The binder covered a long, mostly helical surface of GrpE, a nucleotide exchange factor from Saccharopolyspora. Leucines, valines and alanines ran along this surface, with polar and charged side chains among them.

Target sequence: MDAPRSAAGELDQLRAERDEYLRALQRLKAEFSNYRKRMIRQQTQVVAEATEDLVRRLLPVLDALELGAQHVPDQLRPVLRQLQDTLAEEGLQRFEPIGADFDPTEQQAVADEPVVPLRPGSSRETVSSVLRPGYRLRGRLLRPALVRIRSRPRT

The starting design, a 79-residue minibinder: DEYEKEMQSAAKILKAALKAMFTLDQVKNGNGTIDEEEVERAISKLKKELKEIPGLSEDTIDKLVDEAKEAFEDYLEDQ

All structures and outcomes here were computed rather than measured, with each swap judged by its effect on the predicted interface.

## Mutant 1: Ser9Arg and Leu24Gly

Both swaps fell in the binder's first helix, where Ser9 hydrogen-bonded to the target's Glu90 and Arg138, and Leu24 rested on the target's Leu65 and Leu76. The pair was predicted to be deleterious.

Arg9 formed a salt bridge with Glu90 but sat near the like-charged Arg138. Gly24 had no lasting contact, and binder Met21 lost target Val61. The missing hydrophobic packing was a plausible cause, though neither swap was tested alone.

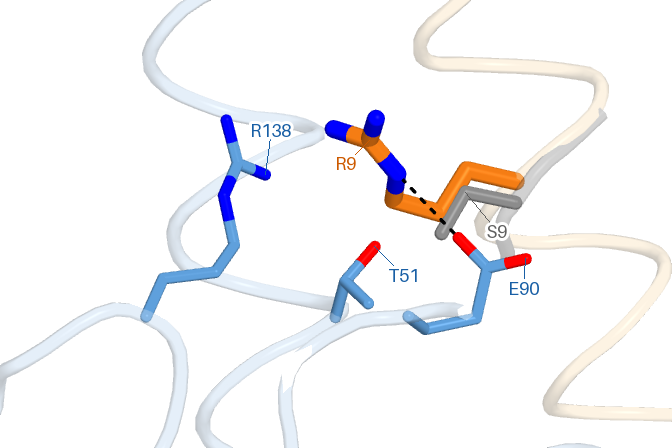
Ser9Arg, with the old side chain in gray, the new one in orange, and target Thr51, Glu90 and Arg138 in blue. The close-ups each come from a single predicted structure, whose polar contacts are dashed; the discussion ignores those that don't recur across predictions.

## Mutant 2: Tyr3Phe and Ser9Arg

Ser9Arg returned alongside Tyr3Phe. Early in the first helix, Tyr3 had touched target Gln43 and Val47 and made a backbone hydrogen bond to Thr44. This combination was predicted to be beneficial, and both swaps were kept.

Phe3 lay against Gln43 and Thr44, while Arg9 engaged both the charge and the backbone of target Glu90. Binder Lys12 also gained a salt bridge to target Glu89. Better pairing with this acidic patch may have helped, but Phe3 could have contributed too.

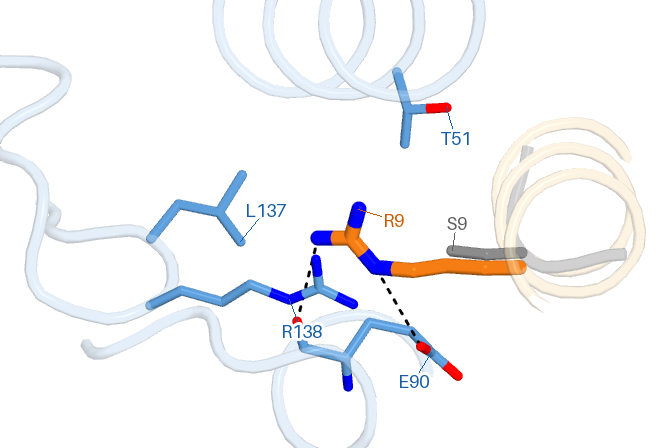
Ser9Arg beside target Thr51, Glu90, Leu137 and Arg138.

## Mutant 3: Thr60Asp

Thr60, in the binder's third helix, hydrogen-bonded to target Gln43. Swapping it for aspartate was predicted to be strongly deleterious.

Asp60 found no stable partner, and binder Ser57 lost its backbone hydrogen bond to Gln43 as well. A charged aspartate cannot donate a hydrogen bond as threonine can, which may have undone this small network.

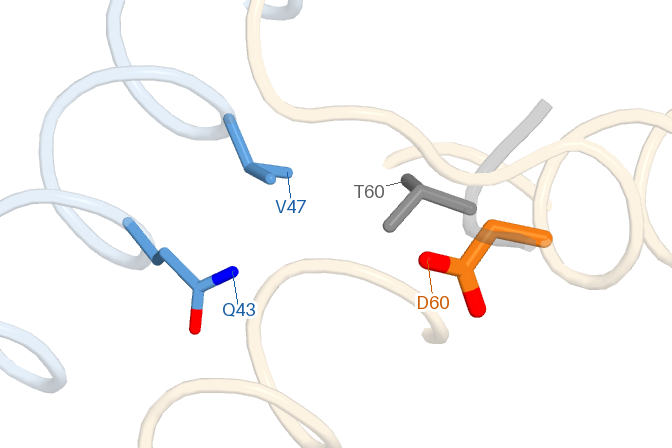
Thr60Asp with target Gln43 and Val47.

## Mutant 4: Leu14Met and Gly55Arg

The binder's first-helix Leu14 leaned on target Leu54, and its loop residue Gly55 made a backbone hydrogen bond to target Gln43. Replacing both was predicted to be deleterious.

Arg55 kept the backbone bond, while Met14 only grazed Leu54. Methionine may have fitted poorly, or the loop may have needed glycine's flexibility.

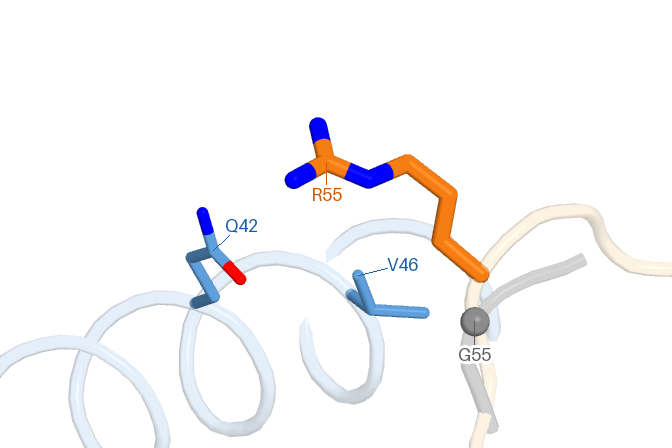
Gly55Arg near target Gln42 and Val46.

## Mutant 5: Glu6Phe and Glu67Met

In the binder's first helix, Glu6 touched target Thr44 and formed a salt bridge with Arg138. Glu67, in its third helix, had no regular contact with GrpE. Predicted to be beneficial, the mutant became the best design so far.

Phe6 settled onto target Val47, Ala50 and Thr51, and packing grew farther along the helix, at binder positions 20, 23 and 24. Met67 stayed off the interface. The ring covering a largely nonpolar patch was the likelier explanation, although an indirect effect of Met67 remained possible.

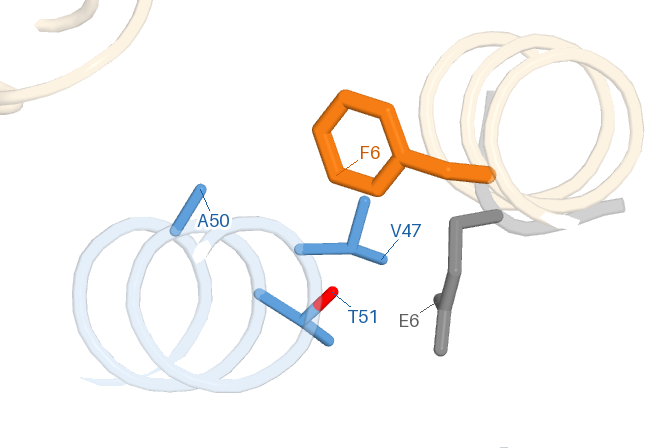
Glu6Phe with target Val47, Ala50 and Thr51, the old binder overlaid on the new pose.

## Mutant 6: Thr23Ser

Late in the binder's first helix, Thr23 contacted target Leu76 and Val79. Serine there was predicted to be neutral and was not adopted.

Ser23 held on to Val79, but both it and binder Leu24 lost Leu76. Threonine's extra methyl group apparently mattered little.

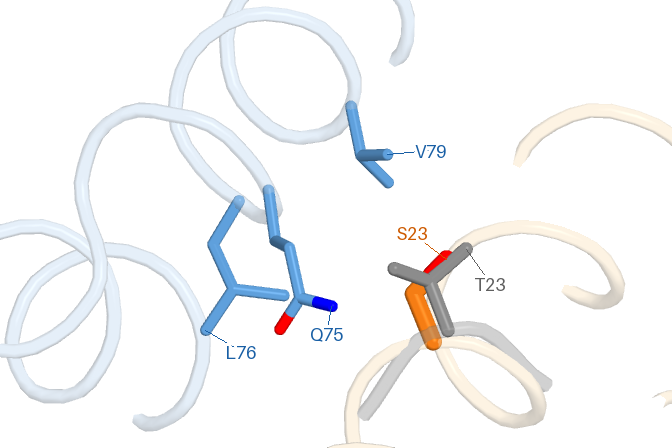
Thr23Ser alongside target Gln75, Leu76 and Val79.

## Mutant 7: Ile13Glu and Leu14Ile

These neighbors sat midway along the binder's first helix, Ile13 against target Leu54, Leu87 and Glu90, and Leu14 against Leu54. The double swap was predicted to be strongly deleterious.

The mutant could not be placed reliably on the target, so there were no new contacts to read. A charge pushed between leucines and beside another glutamate would probably be costly, though Leu14Ile may have shared the blame.

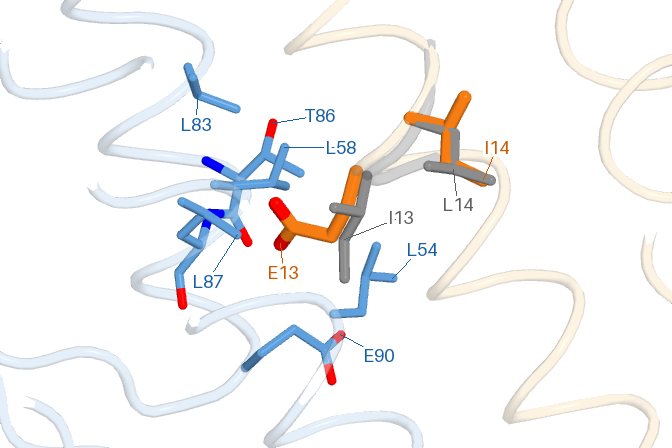
Ile13Glu and Leu14Ile overlaid on the earlier design's pose, with target Leu54, Leu58, Leu83, Thr86, Leu87 and Glu90.

## Mutant 8: Phe3Asp and Leu14Met

In the best design so far, Phe3 only brushed target Gln43, and Leu14 still met target Leu54. Together, these swaps were predicted to be highly deleterious.

Asp3 gained a hydrogen bond to Gln43, but Met14 made no consistent contact, and binder Leu24 lost target Leu65. An exposed hydrogen bond, which competes with water, may have been poor compensation for the lost packing.

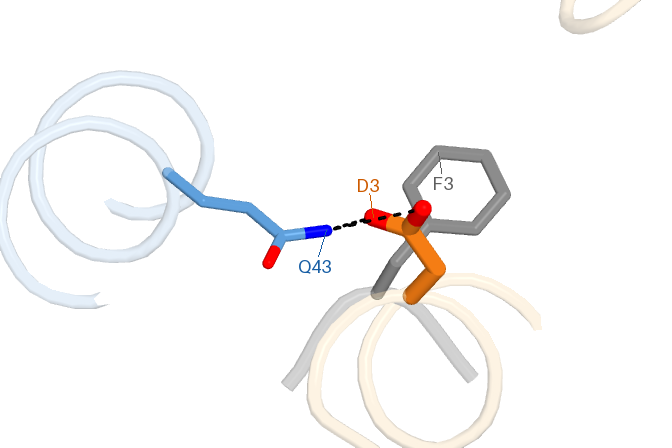
Phe3Asp next to target Gln43.

## Mutant 9: Ile53Val

From a binder loop, Ile53 reached target Ala50, Asp53, Leu54 and Arg57. Shortening it to valine was predicted to be deleterious.

Of those partners, Val53 retained only the target's Asp53. Valine is just a carbon smaller, which suggested that isoleucine's full reach was needed to span the patch.

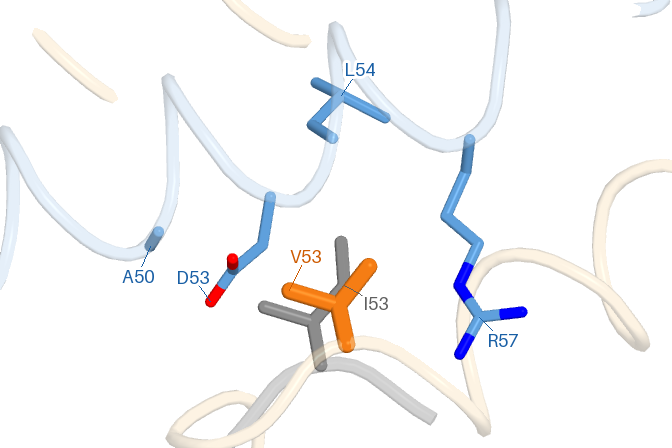
Binder Ile53Val with target Ala50, Asp53, Leu54 and Arg57.

## Mutant 10: Leu24Glu

By now, binder Leu24 nestled among target Ala64, Leu65 and Leu76. A glutamate in its place was predicted to be deleterious.

Glu24 merely skimmed the same residues, which offered its charge no partner. Together with the earlier glycine mutant, this pointed to a need for hydrophobic bulk here.

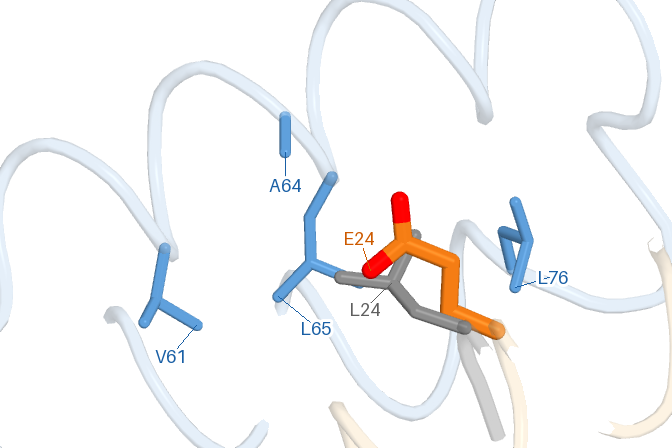
Leu24Glu among target Val61, Ala64, Leu65 and Leu76.

## Mutant 11: Phe6Ile and Arg9Gln

Binder Phe6 covered target Val47, Ala50 and Thr51, while binder Arg9 formed its salt bridge with target Glu90. The predicted effect of swapping both was strongly deleterious.

Ile6 shifted to target Thr44, Val47 and Ala48, and Gln9 traded the salt bridge for a hydrogen bond. Some distant packing also disappeared, including binder Ala20 on target Leu65. Losing the ring, the charge or both could have been responsible.

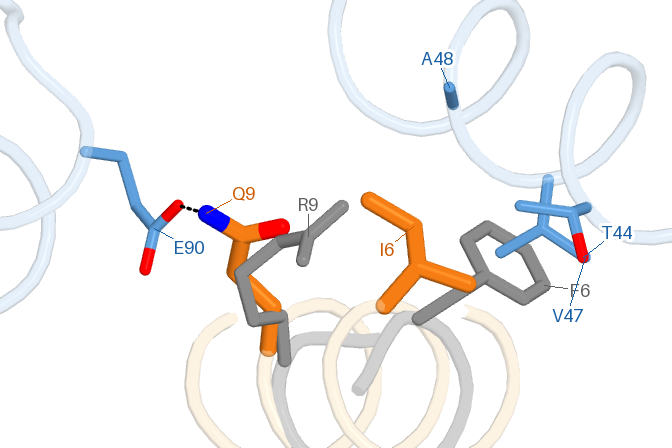
Phe6Ile and Arg9Gln with target Thr44, Val47, Ala48 and Glu90, the old binder overlaid on the new pose.

## Mutant 12: Asp1Asn and Leu56Asn

Asp1, at the binder's tip, hardly reached target Gln43, whereas the loop residue Leu56 sat on target Ala50. Asparagines at both positions were predicted to be highly deleterious.

Neither kept a stable contact. Leu56Asn seemed the likelier cause, since it put a polar amide where a hydrophobic side chain had covered the alanine.

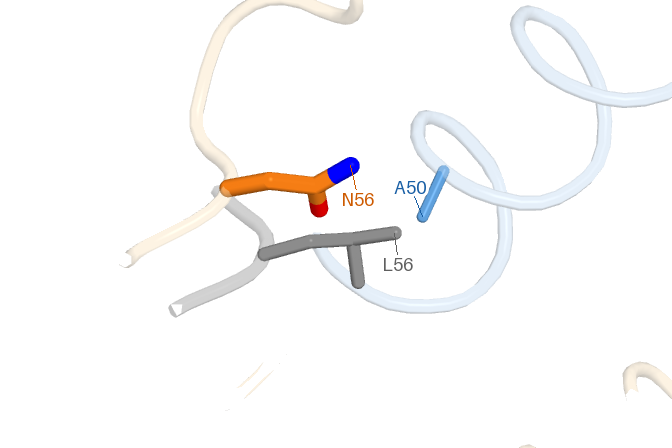
Leu56Asn near target Ala50.

## Mutant 13: Leu14Ile and Glu52Asp

Binder Leu14 touched target Leu54. Glu52, in the binder's second helix, lay along target Arg57 and made a backbone hydrogen bond to it. The mutant was predicted to be strongly deleterious.

Asp52 gained a salt bridge to Arg57 in place of that bond, but Ile14 scarcely met Leu54, and binder Leu24 lost target Leu65. Both new residues generally suit helices less well than those they replaced, which may have outweighed the added charge pair.

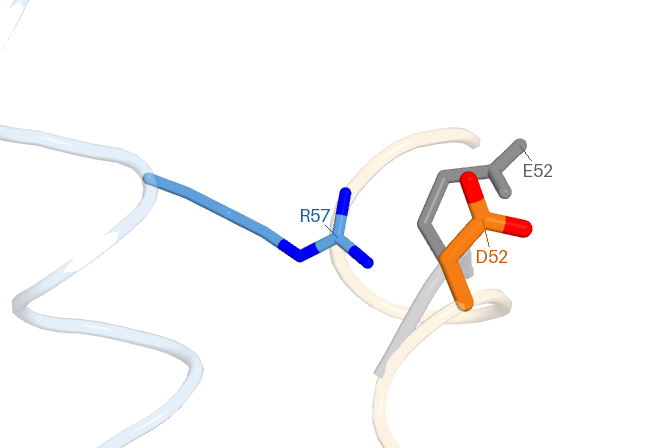
Glu52Asp beside target Arg57.

## Mutant 14: Glu2Asn and Phe6Met

At the start of the binder's first helix, Glu2 lightly touched target Thr44, while Phe6 lay over target Val47, Ala50 and Thr51. These swaps were predicted to be deleterious.

Asn2 remained marginal. Met6 contacted target Val47 and Ala48, and binder Arg9 lost its packing on target Glu90. Like isoleucine, methionine missed Ala50, hinting that shape mattered here as well as hydrophobicity.

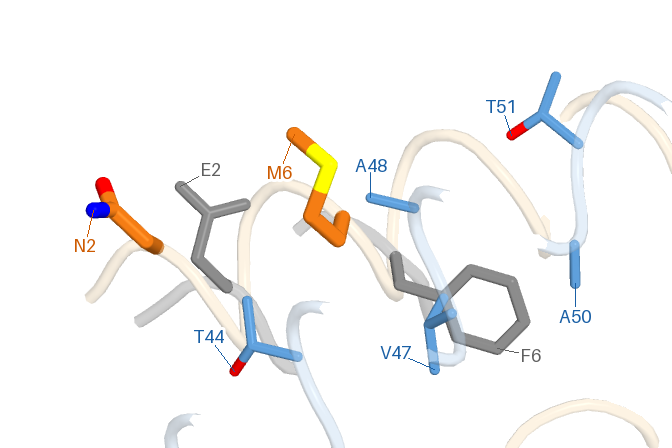
Phe6Met and Glu2Asn with target Thr44, Val47, Ala48, Ala50 and Thr51.

## Mutant 15: Ala10Ile

Ala10, in the binder's first helix, made only glancing contact with target Leu54. The swap to isoleucine was predicted to be neutral, leaving the best design so far unchanged.

Ile10 packed against target Thr51 and Leu54, but binder Phe6 lost target Ala50 and Thr51, and Arg9 no longer packed on target Glu90. The gains and losses seemed to cancel.

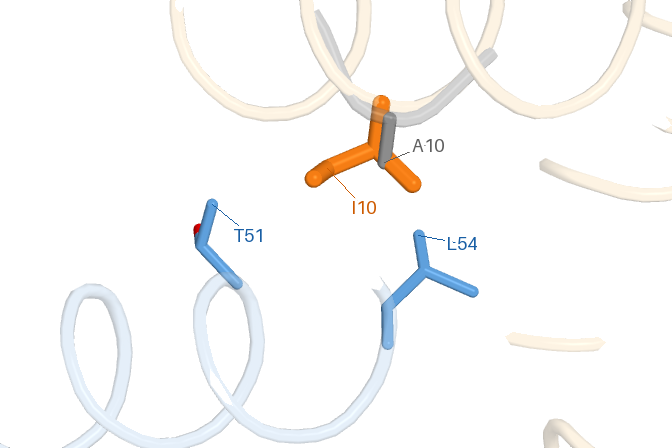
Ala10Ile with target Thr51 and Leu54.

## Mutant 16: Leu14Gly

This swap removed the side chain that binder Leu14 had laid against target Leu54. It was predicted to be beneficial and was kept.

Gly14 made no persistent contact, and binder Phe6 lost target Thr51, so the contacts did not explain the gain. Less bulk may have let the binder settle better. That would fit the poorer methionine and isoleucine mutants, although each of those carried another swap.

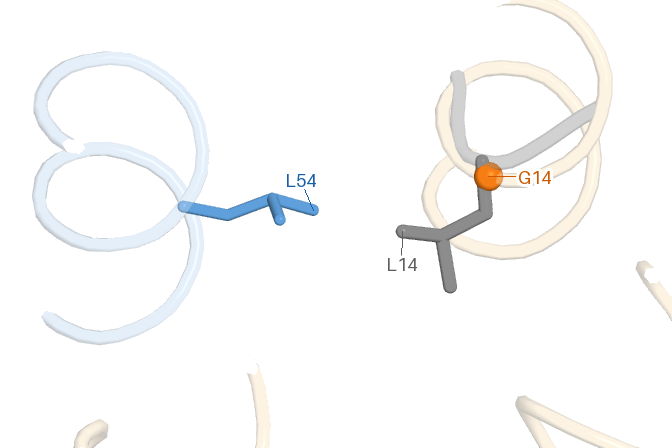
Leu14Gly beside target Leu54.

## What the predictions favored

Mutant 16 was the best design overall, with a predicted interface that was confident and far better than the starting one. It carried Tyr3Phe, Glu6Phe, Ser9Arg, Leu14Gly and Glu67Met.

Final sequence: DEFEKFMQRAAKIGKAALKAMFTLDQVKNGNGTIDEEEVERAISKLKKELKEIPGLSEDTIDKLVDMAKEAFEDYLEDQ

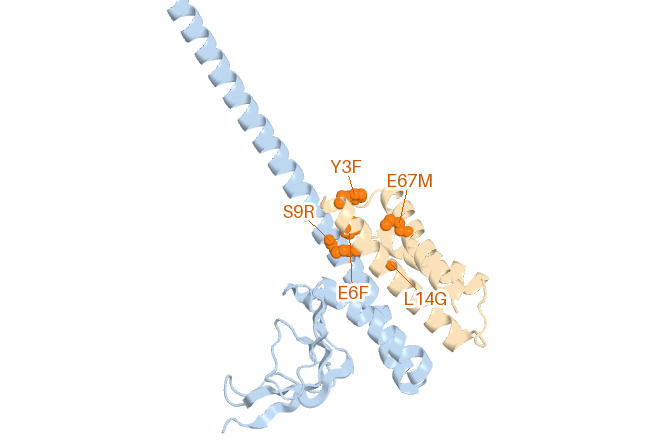
The final complex, with the target in pale blue, the binder in pale orange and the side chains that differ from the start as orange spheres.

The predictions favored a binder helix with a largely nonpolar face. Its Ile13 met target Leu54 and Leu87, and its Leu24 met target Ala64, Leu65 and Leu76. Binder alanines 16, 17 and 20, along with Met21, Thr23 and Val27, filled out that face. Phenylalanine looked best at position 6, over target Val47 and Ala50, though it was only compared in double mutants. In the binder's loop, the hydrophobic Ile53 and Leu56 added packing around target Ala50.

The favored design also matched charges, pairing binder Arg9, Lys12 and Glu49 with target Glu90, Glu89 and Arg57, respectively.

The clearest binder changes to avoid were an acidic side chain at position 24 or 60 and a shorter one at 53. Double mutants also argued against polar residues at 13 and 56. More contact was not always favored: extra bulk at position 10 brought no predicted gain, and position 14 did best as glycine.